Researcher: The target is a MafI family immunity protein from Shewanella.

Target sequence: MKAGFKVKNIDEQIRNLLASATCGLSDFDVKNASEFIDHNEFGVAFELICDQLYENESQISSELIADISRIAKLMQLEDNSWSFLKENVG

Starting minibinder: LEEKLARIKAVKATLERSLNSSVEDFRAFMEEARKEEGGGDEEGKKKKAEFYIELMLAYSRYITFLENRIAAQERKVAAARQ

Predicted starting complex, target first:
């Protein structure tokens, strides 16, 4: 099994999530998340994306929040790892 | 304002723990590599050492960024209390 044996194609899915979130992130945030993905720190990258979207008060589409929710389930993370973002949906 | 500050601090604390873990992993890797000196895979060992170093630098850069965000957020909190 490859890195992320418990989750199929997690690196691709996190990279796609990052691409979808780009408009709500600074260039620095995107670069940092990408570096963590490149080093197989997928949980760190996911948390970074969610935390920075919240800290930047970014407006989050219903499509983006659905993708965040789906990936959190794939990674077996608790809902509280991302649910705070529901305040930013619009 | 104060909730956002607490959140940034919590994220930074998590990253600091992750950095410490990466340093421990790097140290363990270097000890293993030292025991295999001359094992014929020196390029692979070099690449893996670079992987750890790059990861530790990534953590360090982001921690520094969060420290700056914390300082800025603390100024906002202080201003709001006036």

Modeller: All structures and outcomes here come from prediction, with no affinity measured.

Researcher: The first design makes F51H and E54D in the binder's second helix. Both original residues rest against target H39, and E54 hydrogen-bonds to it. What happens?

Modeller: Predicted affinity is lower. Both replacements still touch target H39, and H51 gains a hydrogen bond to it while the shorter D54 makes none. Exchanging one bond for another may not make up for smaller side chains. The starting design remains the incumbent, the best so far.

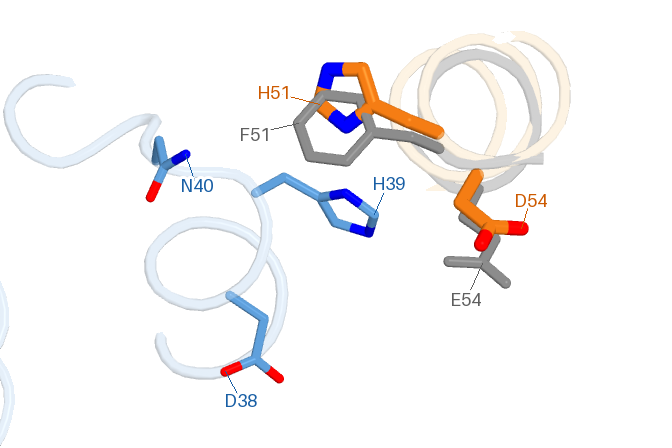
F51H and E54D beside target D38, H39 and N40, with old side chains gray, new ones orange and target residues blue. The close-ups each come from a single predicted structure, whose polar contacts are dashed; the description keeps to bonds found in a majority of the models.

Researcher: What about R7Q and V11T in the first helix? R7 forms a salt bridge with target D51 and lies against target F84, while V11 only grazes that aspartate.

Modeller: This design is predicted to bind worse, and its placement is too uncertain to read contacts from. Glutamine has no charge to offer target D51, a plausible cost, though V11T may contribute.

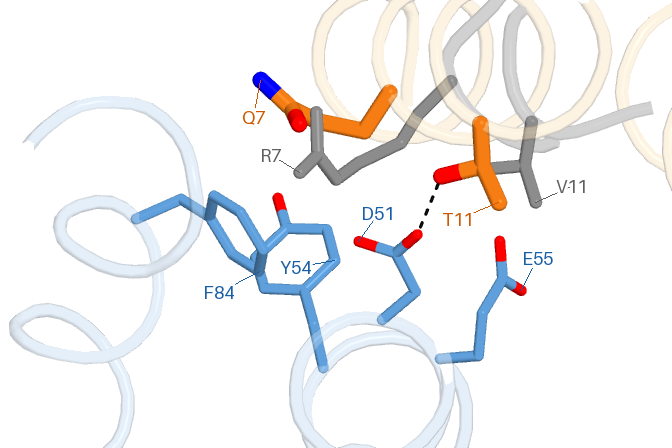
R7Q and V11T near target D51, Y54, E55 and F84.

Researcher: Take Y62K with R69H, in the second helix. Y62 touches target L48 and hydrogen-bonds to target Q52, and R69 leans on target E55.

Modeller: Predicted affinity falls sharply, and no reliable binding geometry emerges. Lysine is probably a poor substitute for an aromatic ring beside leucine, but the two changes can't be separated.

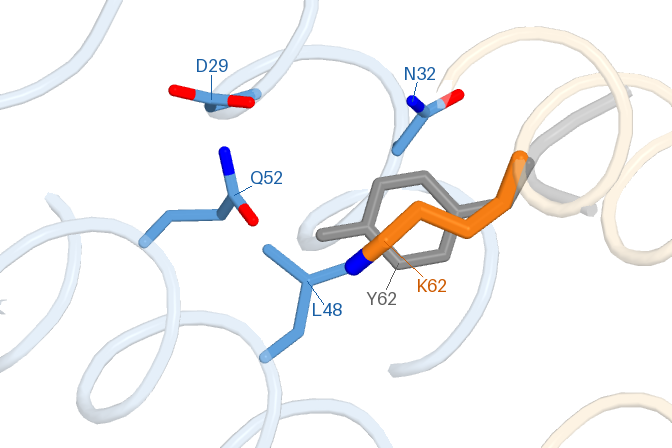
Y62K, overlaid on the earlier design's pose, with target D29, N32, L48 and Q52.

Researcher: And R7A with Y59N? R7 holds that salt bridge to target D51. Y59 contacts target F36 and V44 and hydrogen-bonds to target E41.

Modeller: The pair is predicted to destabilize the complex greatly, again leaving the binder's position uncertain. Removing both a charge partner and a broad ring likely weakens the grip of both helices.

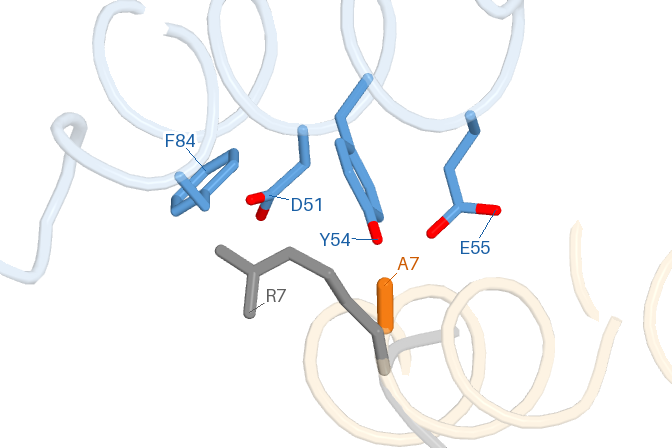
R7A, superimposed on the earlier design's pose, near target D51, Y54, E55 and F84.

Researcher: Next come F51L and L55E. F51 sits against target H39, and L55 against target F36, H39 and E41.

Modeller: Predicted binding is much worse, without a trustworthy pose. The new glutamate would lie near target E41, so repulsion is a reasonable suspect, alongside the loss of the ring at binder position 51.

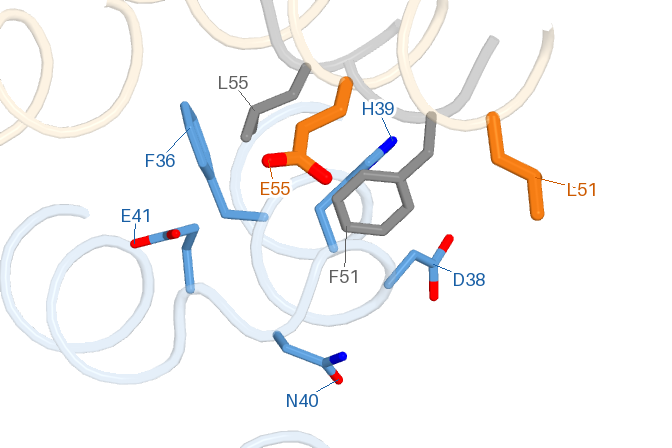
L55E and F51L with target F36, D38, H39, N40 and E41.

Researcher: How do Y59K and F65Q fare? Y59 spans target F36, V44 and E41, and F65 meets target F28 and Q52.

Modeller: Predicted affinity goes down. K59 forms a salt bridge with target E41 and still touches F36, but loses V44. Q65 retains only target F28. The new charge pair apparently cannot replace the packing of two rings.

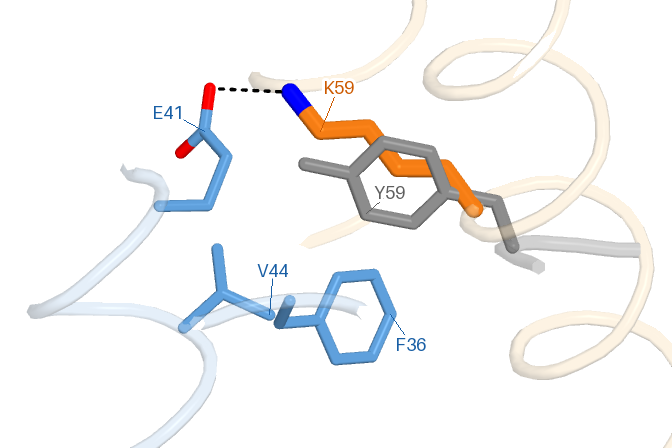
Y59K among target F36, E41 and V44.

Researcher: Now consider V11F, L55R and R69Q together. V11 hardly reaches target D51, L55 contacts target F36, H39 and E41, and R69 touches target E55.

Modeller: Predicted affinity is far higher, and this becomes the incumbent. F11 packs against target V44, E47 and L48. R55 gives up target F36 but forms a salt bridge with E41, and Q69 adds a hydrogen bond to target Q52. Binder Y62 also gains target F28, while binder R61 loses its salt bridge to target E35. Covering an underused hydrophobic patch and pairing an acid both seem helpful, though no change earns credit alone.

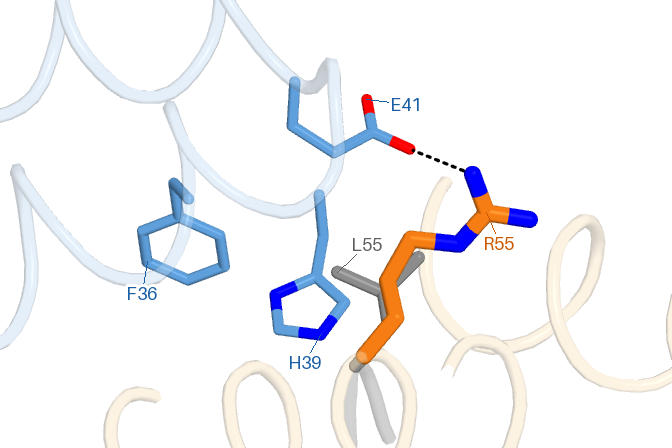
L55R beside target F36, H39 and E41.

Researcher: On that incumbent, what do F51W and Y59F do? F51 touches target H39. Y59 packs against target F36, E41 and V44, with a hydrogen bond to E41.

Modeller: They are predicted to stabilize the complex, so both carry forward. W51 stays against target H39 and adds a hydrogen bond involving the backbone. F59 keeps all three packing partners without the hydroxyl's bond. That bond may be dispensable with binder R55 already engaging target E41.

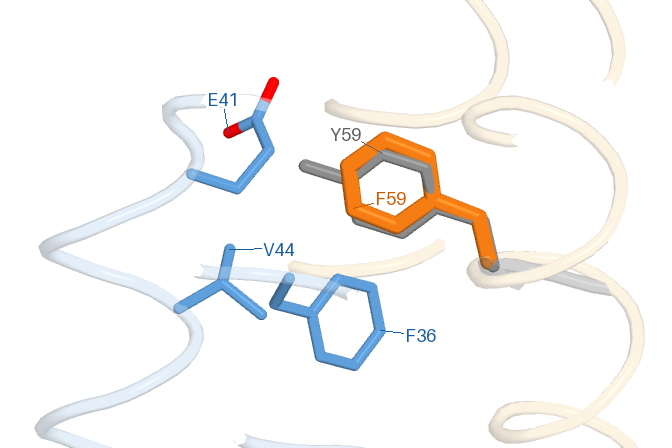
Y59F with target F36, E41 and V44.

Researcher: What about S18R with R55L? S18, in the first helix, just brushes target V44, and R55 touches target H39 and pairs with E41.

Modeller: Predicted affinity is essentially unchanged, and the incumbent stays. L55 keeps the packing, while R18 takes over the salt bridge to target E41. This suggests that either helix can supply the positive charge.

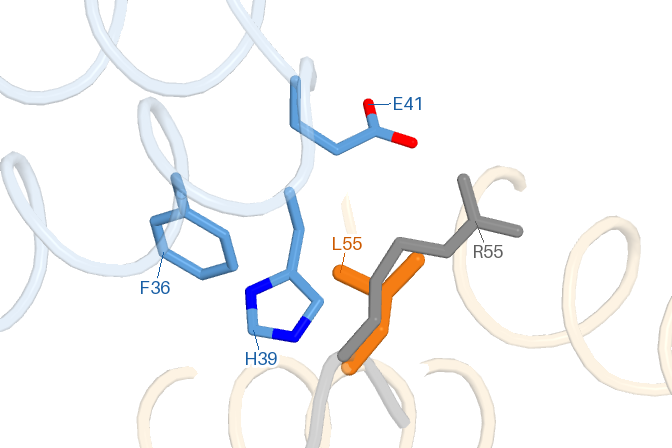
R55L near target F36, H39 and E41.

Researcher: Then E3D and L66W? E3 hydrogen-bonds to target Y54 and lies near target E87, another acid. L66 scarcely meets target Q52.

Modeller: The design is predicted to bind much worse. D3 has no stable contact, and binder K4 loses target Y54 and E57, although W66 packs against target Q52 and a few contacts appear elsewhere. Aspartate may be too short, or the bulky tryptophan may shift the binder.

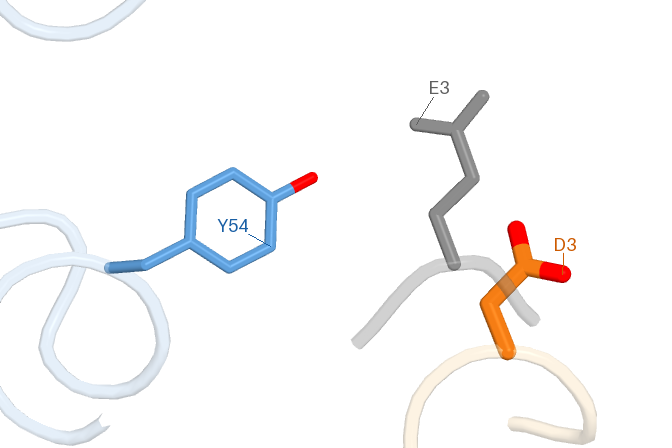
E3D next to target Y54.

Researcher: Suppose I8N accompanies S18R, with R55 left in place. I8 only skims target Q52 and E55, as S18 does target V44.

Modeller: Predicted affinity rises, making this the incumbent. N8 hydrogen-bonds to target E55, and R18 joins R55 in forming salt bridges to target E41. Two marginal positions now complement acidic neighbours, which probably explains the gain, though their shares are unknown.

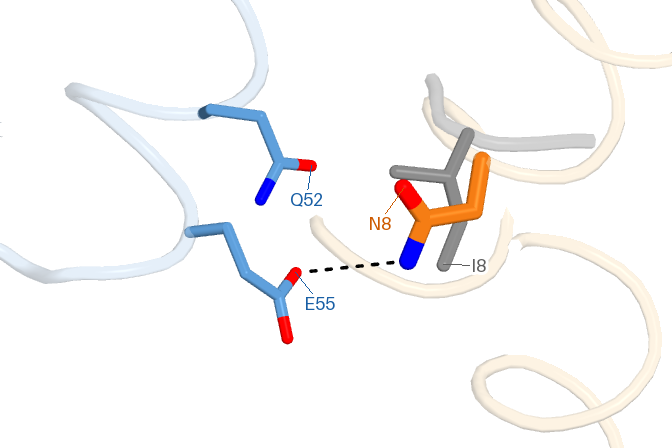
I8N facing target Q52 and E55.

Researcher: How about E3Q, F59Y and F65I? E3 bonds to and rests on target Y54, F59 contacts target F36, E41 and V44, and F65 touches target F28.

Modeller: A large drop in affinity is predicted. Yet all three keep their partners, and Y59 adds a hydrogen bond to target E41, so the local contacts don't explain it. Losses elsewhere hint at a shifted fit: binder L15 leaves target V44, binder Y62 leaves target F28, and binder W51 loses its backbone bond.

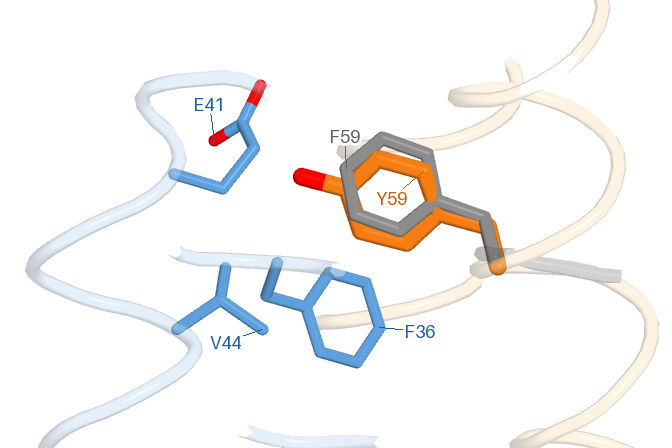
F59Y alongside target F36, E41 and V44.

Researcher: What follows from R18P and R55D? Both arginines form salt bridges with target E41, and R55 also touches target H39.

Modeller: These are predicted to destabilize the complex severely. P18 touches target V44, but both bridges vanish and D55 puts a negative charge beside target E41. Binder R7 also loses its bridge to target D51. Repulsion fits the earlier L55E result, and proline may distort the first helix too.

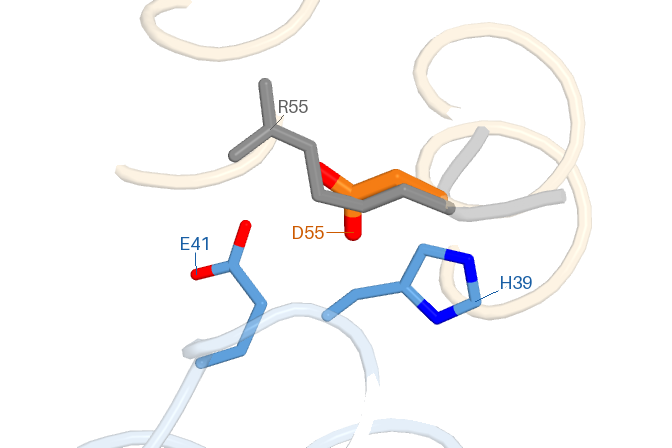
R55D with target H39 and E41.

Researcher: And R18E with F59W? R18 pairs with target E41, while F59 lies across target F36, E41 and V44.

Modeller: Predicted affinity is far lower. E18 finds no lasting partner, W59 loses target V44, and the hydrogen bonds from binder E3 and N8 disappear. Reversing the charge likely hurts, and the larger ring may fit poorly.

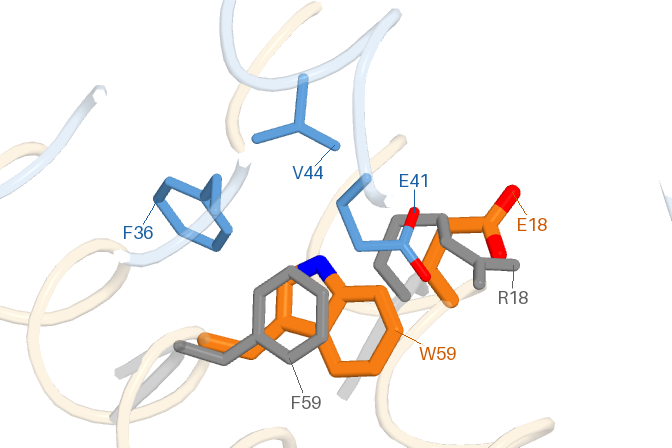
F59W and R18E around target F36, E41 and V44.

Researcher: Consider L15H and F65V. L15, in the first helix, packs against target V44, and F65 against target F28.

Modeller: Binding is predicted to be much weaker. Both replacements make only glancing contacts, and binder F11 also loses target V44. Histidine may be too polar for that patch, and valine too short to reach target F28.

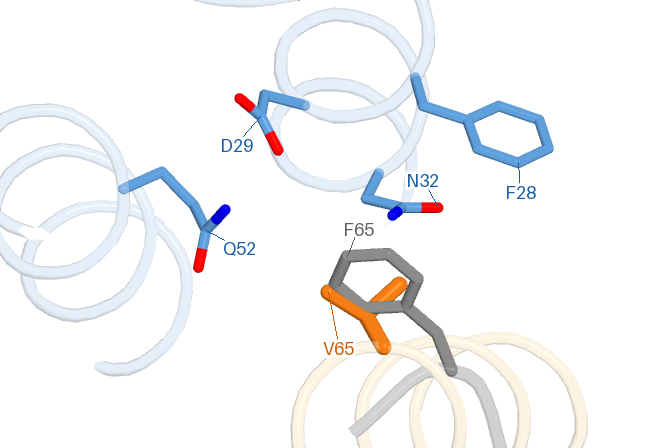
F65V near target F28, D29, N32 and Q52.

Researcher: What about W51F with F59Y? W51 touches target H39 and N40, with a backbone hydrogen bond to H39. F59 covers target F36, E41 and V44.

Modeller: The design is predicted to bind worse. F51 keeps only the packing against target H39, while Y59 regains its bond to target E41. This reversal supports the tryptophan and phenylalanine as a pair, without showing which matters more.

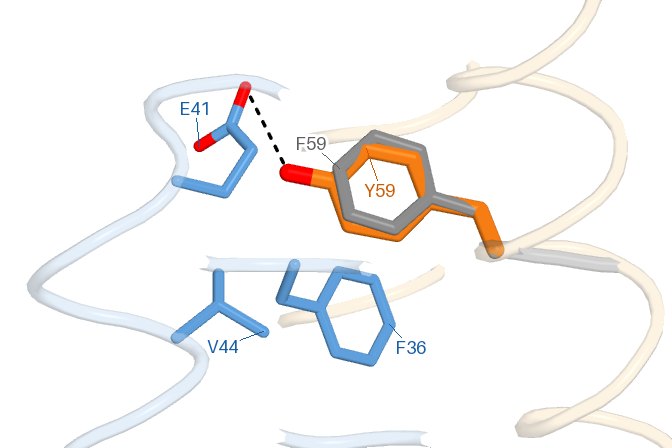
F59Y against target F36, E41 and V44.

Researcher: Which design is best overall?

Modeller: The incumbent, carrying I8N, V11F, S18R, F51W, L55R, Y59F and R69Q. It has a confidently modelled interface and is predicted to bind far better than the start.

Its sequence: LEEKLARNKAFKATLERRLNSSVEDFRAFMEEARKEEGGGDEEGKKKKAEWYIERMLAFSRYITFLENQIAAQERKVAAARQ

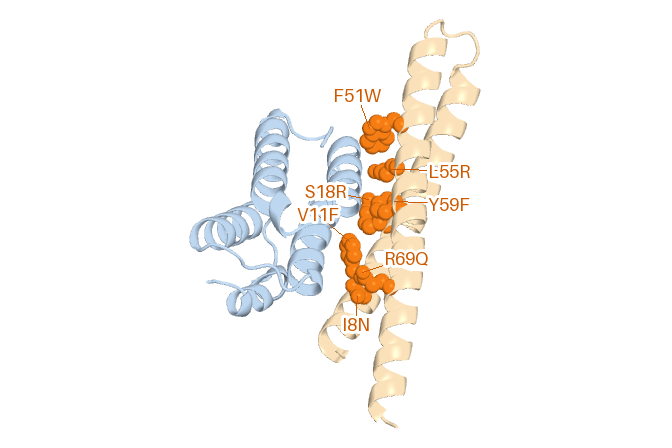
The whole final complex, with the target pale blue, the binder pale orange and side chains that differ from the start as orange spheres.

Researcher: What does this target want from a binder?

Modeller: The predictions favor hydrophobic cover for target F28, F36, V44 and L48, supplied by phenylalanines at binder positions 11, 59 and 65, leucine at 15 and tyrosine at 62. Tryptophan at binder 51 suits target H39 and N40.

Around that core, they favor arginines at binder 18 and 55 for target E41, and at 7 for target D51. Binder E3 and K4 engage target Y54 and E57, while binder N8 offers a hydrogen bond to target E55, which binder Q69 also touches.

Since changes always come in groups, individual preferences remain inferences. The predictions argue against acids facing target E41, proline in the first helix, removing binder R7, and small or polar replacements in the hydrophobic core. Extra bulk is no guarantee either, as the designs with tryptophan at binder 59 or 66 suggest.